# Substitutions in a minibinder against an IS5 family transposase

Target, a bacterial IS5 family transposase: SVSKRAKSVNVSFKTFTRGEIAHLVIDSTGLKVFGEGEWKVKKHGKERRRIWRKLHLAVDSKTHEIIRADLSLNNVTDSEAFPGLIRQTHRKIRAASADGAYDTRLCHDELRRKKISALIPPRKGAGYWPGEYADRNRAVANQRMTG

Starting binder: MSKKKSIVSRLPLETQMKLLAILFTLVVEKNNQLLEPYKYYFRMKDGKVISMIAENIETGKYYFFRFEDSDDDDDEGVELVEVDKKELEKLLLN

This is the structural model for those sequences.
């Protein structure tokens, strides 16, 4: 009965490709997870069993493969989840991109330590950082010139 | 940042199906990304995945997993329901 109404698909977490990832995209999205074994009440205007989660993704932009995914409670910041996504990939990465929520020392330090090019736009109003952040500070300067 | 025309929506269909299976295991197994012992079935409409069923082949339990249709909500949501075979057949007919 199930197979008549739904297409069965083998799912594997193994990636098709091996070797260096040319460009990894890091992103997150908020999700509301409705009750495990409980019925949702969304249409009644109240949400008593919704639990906010964040889904953190690392995707190879060239192959569209999901390299890593983590689910966290809502109080884990994008920056806090970022190093784990990078470390757990276990493949060399040439460049990584993410939105401005990842413009933090934590994320830039992880990318620099792994010799990954950081493609993260500075946040609006970003200041320069002393230390080994020349590429990031160049992006701040460029942003100030254009904006 | 919950409001995303996100990388998720731009992924190929097969990758979206993998993502649903991954998300299910993260919810049910609390951050365990092991797909065993689950068998996955996907319902399709107009080239899009509308729901997924996960069967635990060791226990015989079924889980129905679908994206919420939103009338006037900005939030994305997923609905997860543990079901027996009889209840699952009702859901599949609707």

Every structure, gain, loss and neutral effect below was computed rather than measured.

## 1. F42K

F42K was predicted to make the binder bind far worse. F42, in the binder's first strand, had paired its backbone with target K7 and laid its ring against target V9 and V11. The mutant could not be placed reliably, suggesting that a charged lysine suited those valines poorly. The starting design remained the parent.

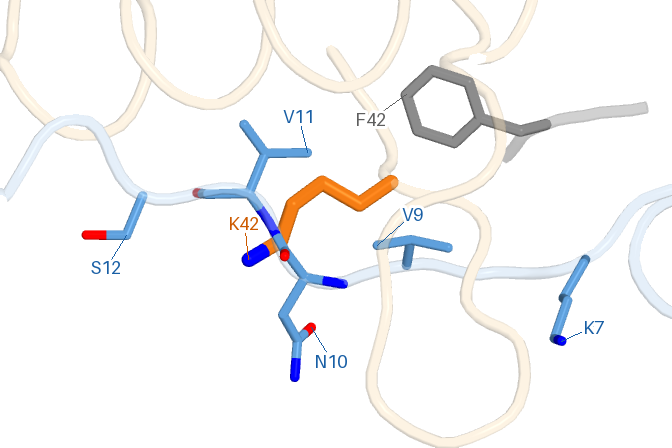
F42K overlaid on the parent's pose near target K7, V9 and V11, with the old side chain gray, the new one orange and target residues blue. Only one of the repeated predictions is pictured each time, with dashes for its possible hydrogen bonds; the discussion ignores those that don't recur across predictions.

## 2. V27L/E76D

The predicted binding call for V27L/E76D was a gain. In the binder's first helix, V27 had touched target V33, and the longer leucine also reached target L71. In the fourth strand, D76 lost the backbone pairing E76 had made with target K32. The added hydrophobic contact may have helped, although neither substitution was tested alone. This mutant became the parent.

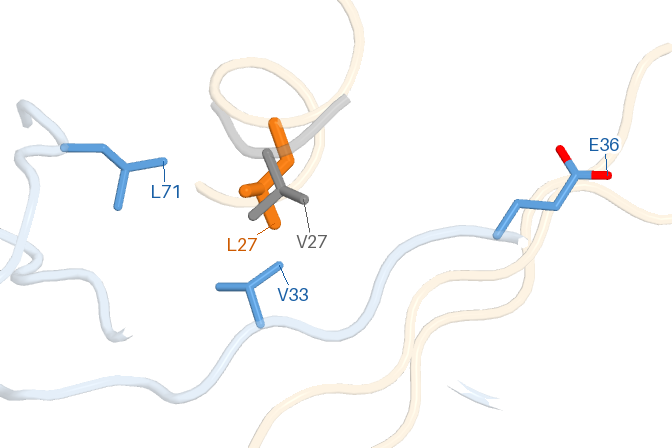
V27L with target V33, E36 and L71.

## 3. K18E

Predicted affinity decreased with K18E. From the first helix, K18 had rested against target V11 and F13, and the mutant had no dependable bound structure. Lysine's long hydrocarbon stem probably suited these nonpolar neighbors better than a shorter, acidic side chain. The parent was kept.

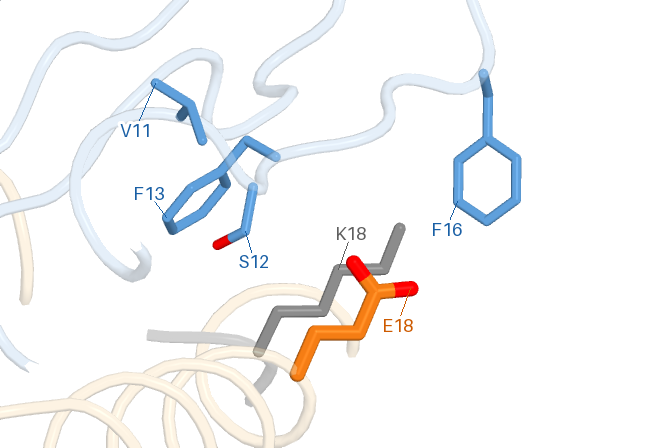
K18E with target V11, S12, F13 and F16.

## 4. L11F/L23Y

L11F/L23Y weakened binding in the model. Binder loop residue L11 had only grazed target V59, whereas phenylalanine sat against it. In the first helix, Y23 kept leucine's contacts with target L31 and L71 and added L55. Its bulky, polar-tipped ring may have fitted poorly among these leucines, but the contacts alone did not explain the loss. Both substitutions were dropped.

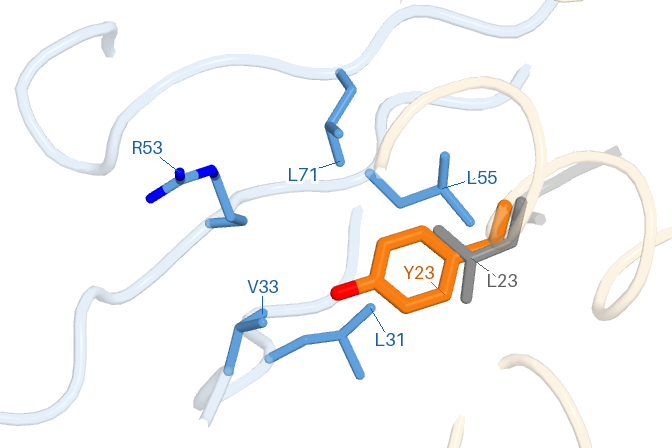
L23Y with target L31, V33, R53, L55 and L71.

## 5. K18L/L19F

The computed call for K18L/L19F was a large loss. These neighbors in the first helix had covered separate patches, K18 meeting target V11 and F13, and L19 meeting target L55, L57 and I66. No convincing complex emerged, so greasier or larger side chains were apparently no automatic advantage here. The parent stood.

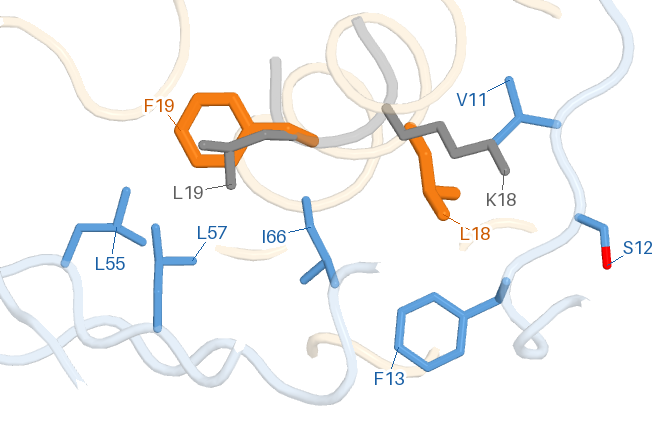
K18L/L19F with target V11, S12, F13, L55, L57 and I66.

## 6. N32E/G77E

Expected affinity rose sharply with N32E/G77E. Binder loop residue N32 had touched target R68 and hydrogen bonded to the backbone of target A69, while E32 found no lasting partner. In the fourth strand, glutamate gave position 77 a side chain that lay against target F34.

The binder also shifted, bringing its I7 against target T29 and L57 and its L11 against target V59. The gain may have reflected this new seating as much as either side chain. The mutant became the parent.

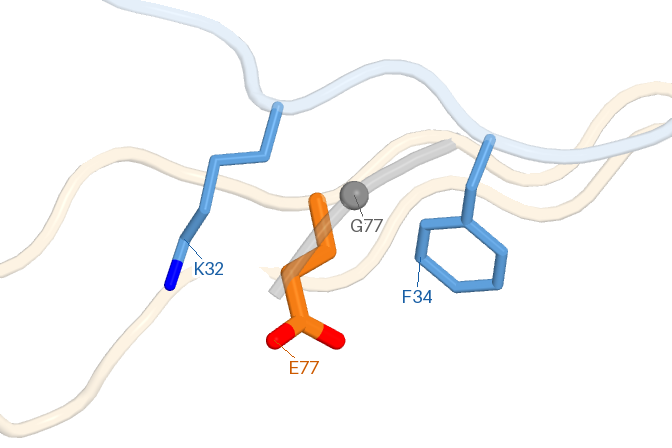
G77E with target K32 and F34.

## 7. L27P

L27P was modelled to make binding much weaker. Binder L27 had bridged target V33 and L71, and with proline the binding arrangement became uncertain. Proline has less reach and lacks the backbone hydrogen a helix needs, so it plausibly disturbed both the contact and the first helix. Leucine stayed.

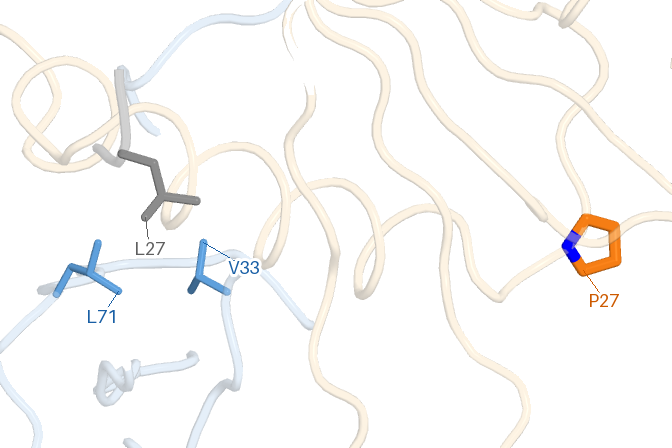
L27P overlaid on the parent's pose beside target V33 and L71.

## 8. F42H

The predicted verdict on F42H was a large loss. Histidine preserved the strand pairing with target K7 and the contact with target V9, and even added a hydrogen bond to that lysine's backbone. Elsewhere, binder I7 left target T29. These small changes hardly explained the drop, although a smaller, more polar ring may have covered the valine less well. The parent was unchanged.

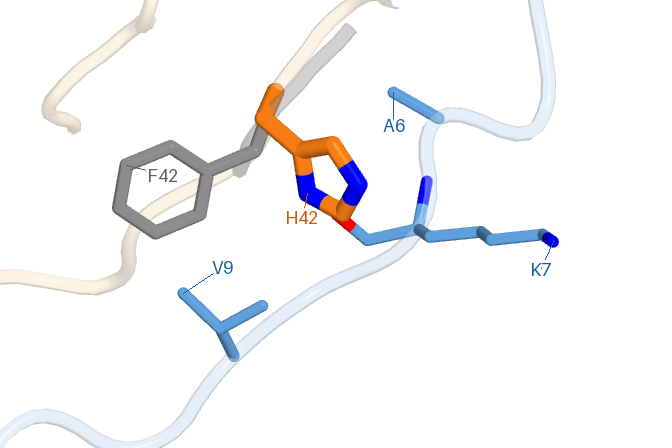
F42H with target A6, K7 and V9.

## 9. I22G/F42W

Computed affinity fell steeply with I22G/F42W, and the mutant had no trustworthy placement. Glycine removed the first-helix side chain that had met target F13 and I66, and it also tends to loosen helices. Tryptophan put a larger ring beside target V9. Either could have been responsible, and neither was kept.

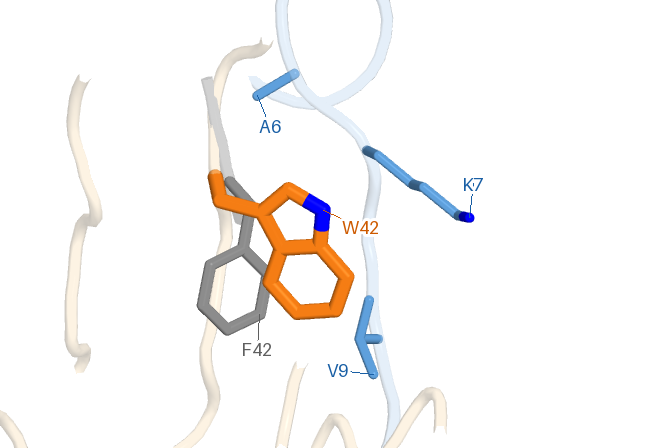
F42W overlaid on the parent's pose near target A6, K7 and V9.

## 10. I22V/Q33E

I22V/Q33E was predicted to make the binder hold less tightly. V22 still touched target F13 but no longer reached target I66, while binder loop position 33 had no persistent contact before or after. Shortening the isoleucine seemed the likelier cause, consistent with the glycine mutant. The parent was retained.

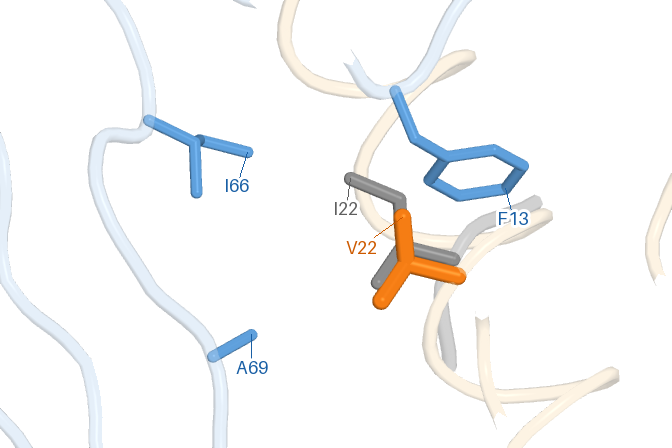
I22V with target F13, I66 and A69.

## 11. L19A/L93P

The modelled call for L19A/L93P was essentially no change. A19 gave up leucine's contacts with target L55 and L57 and only brushed target I66. At the end of the binder's second helix, P93 met target A6, and binder D73 gained a salt bridge to target K32. Either L19 mattered less than its contacts suggested or these gains compensated. The parent stayed.

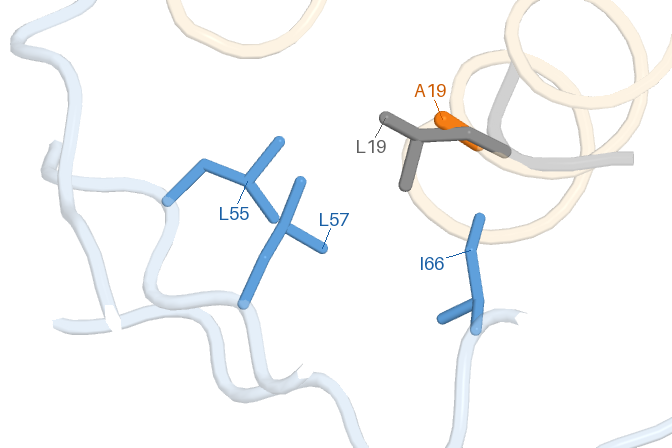
L19A with target L55, L57 and I66.

## 12. V78Y

Predicted affinity dropped heavily with V78Y. In the fourth strand, tyrosine kept the backbone pairing with target K32 and F34 and the contact with target L31, but lost target V33. Nearby, binder D76 lost its hydrogen bonds to target T29 and G30. The large ring probably disrupted the fit between the strands, and new salt bridges to target R48 and R50 did not make up for it. Valine was kept.

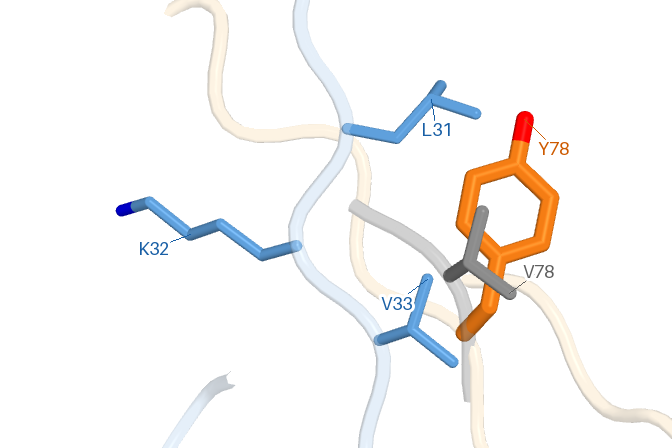
V78Y with target L31, K32 and V33.

## 13. E32L/L35I

E32L/L35I left predicted binding about the same. In this binder loop, L32 picked up target F13, while position 35 moved from that ring to target V11. Hydrophobic contact seemed to be redistributed with little net benefit, and the parent continued.

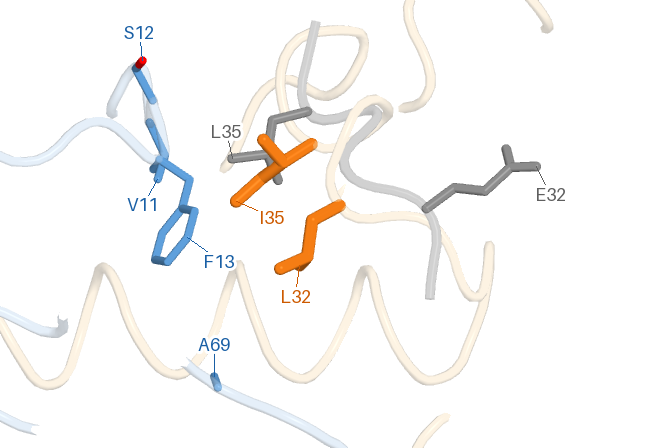
E32L/L35I with target V11, S12, F13 and A69.

## 14. P12N/F42L

The computed call for P12N/F42L was a large loss. Binder loop residue P12 had leaned on target H64, which asparagine scarcely reached. L42 kept the strand pairing with target K7 and the contact with target V9. Losing proline's rigidity may have contributed, but every mutant lacking F42 had fared badly, pointing to a preference for that ring. The pair was discarded.

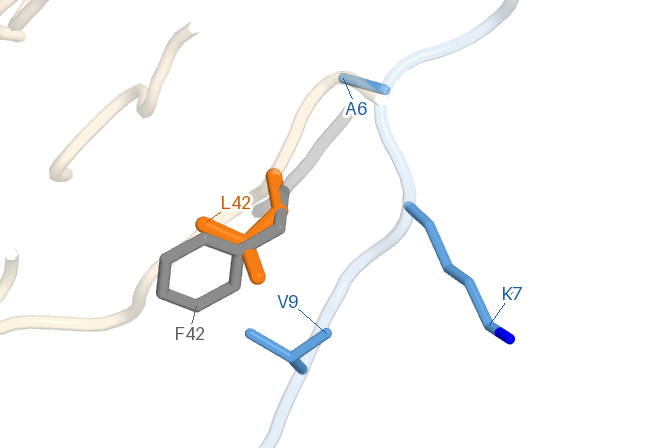
F42L with target A6, K7 and V9.

## 15. L26Q/L35M

Expected affinity decreased with L26Q/L35M. In the first helix, Q26 stayed against target L71 and added a hydrogen bond to the backbone of target A69. Binder M35 lost leucine's contact with target F13. The new bond may not have repaid the cost of placing a polar amide on a hydrophobic surface, though the two effects were not separated. The parent remained.

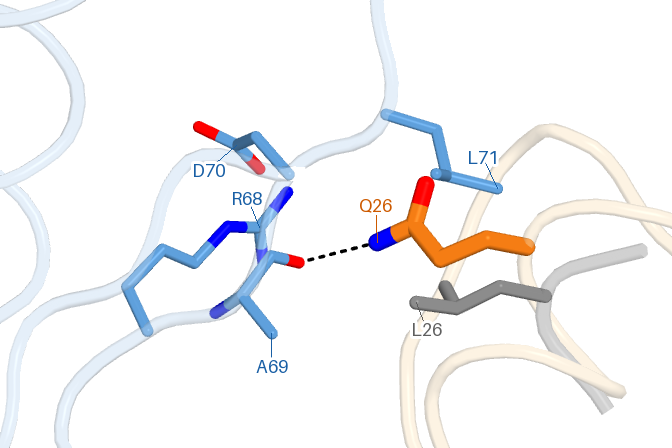
L26Q with target R68, A69, D70 and L71.

## 16. L35H/Y41R

L35H/Y41R was predicted to make little difference to binding. Binder H35 let go of target F13, while in the first strand R41 traded tyrosine's contact with target V2 for K7 and kept S8. Both positions appeared tolerant, which made L26Q the likelier source of the previous loss. Neither substitution was carried forward.

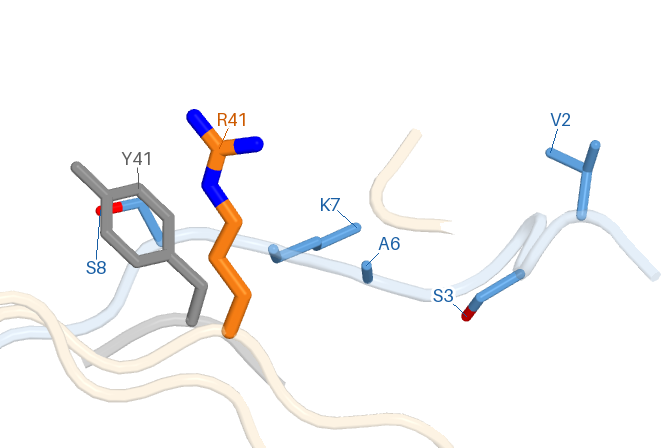
Y41R with target V2, S3, A6, K7 and S8.

## 17. L11Y

The predicted call for L11Y was a gain. Tyrosine kept this binder loop against target V59, while binder I7 added target S28, and binder K18 and A21 met target V11 and F13, respectively. The broader ring may have settled the loop and adjoining helix. The earlier F11 mutant had lost ground, but it also carried L23Y and preceded the shift in seating. L11Y was kept.

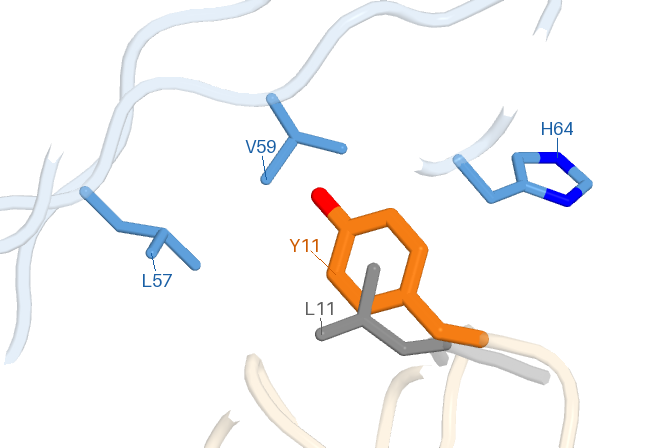
L11Y with target L57, V59 and H64.

## What this target wants

The best design carried L11Y/V27L/N32E/E76D/G77E and was predicted to bind far better than the start, with a confidently modelled interface.

Final binder: MSKKKSIVSRYPLETQMKLLAILFTLLVEKNEQLLEPYKYYFRMKDGKVISMIAENIETGKYYFFRFEDSDDDDDDEVELVEVDKKELEKLLLN

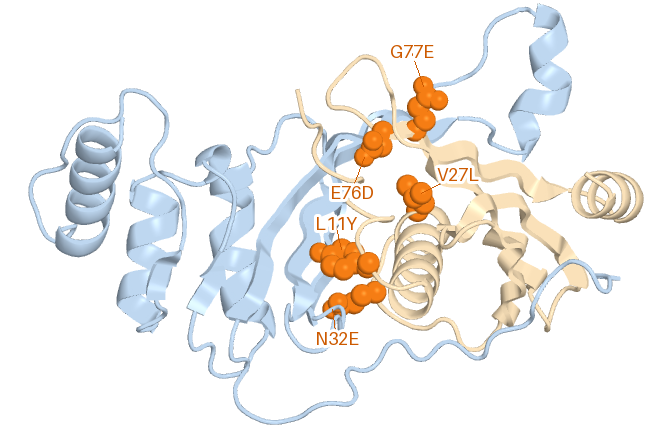
The final complex, with the target pale blue, the binder pale orange and side chains that differ from the start shown as orange spheres.

The predictions favored backbone pairing along two stretches of the target, each backed by a well-fitted side chain. Binder Y40 and F42 paired with target V9 and K7, and phenylalanine was the preferred residue at 42. Binder D76, V78 and L80 paired along target G30 to F34, with compact V78 against target L31 and V33, and E77 against target K32 and F34.

In the binder's first helix, the predictions favored aliphatic residues: I22 against target F13 and I66, and L23, L26 and L27 across target L31, A69 and L71. Lysine suited binder position 18 beside target V11, and tyrosine suited position 11 beside target V59. In the final model, binder K4 formed salt bridges with target D27 and D99, binder E32 with target R68, and binder D73 with target K32, though none was tested in isolation. Binder positions 35 and 41 appeared more forgiving.

The clearest changes to avoid in the binder were lysine or histidine at 42, glutamate at 18, proline at 27 and tyrosine at 78. Paired substitutions also cautioned against shrinking I22 or making positions 23 and 26 more polar. Extra hydrogen bonds and salt bridges did not rescue predicted binding when the hydrophobic fit appeared to suffer.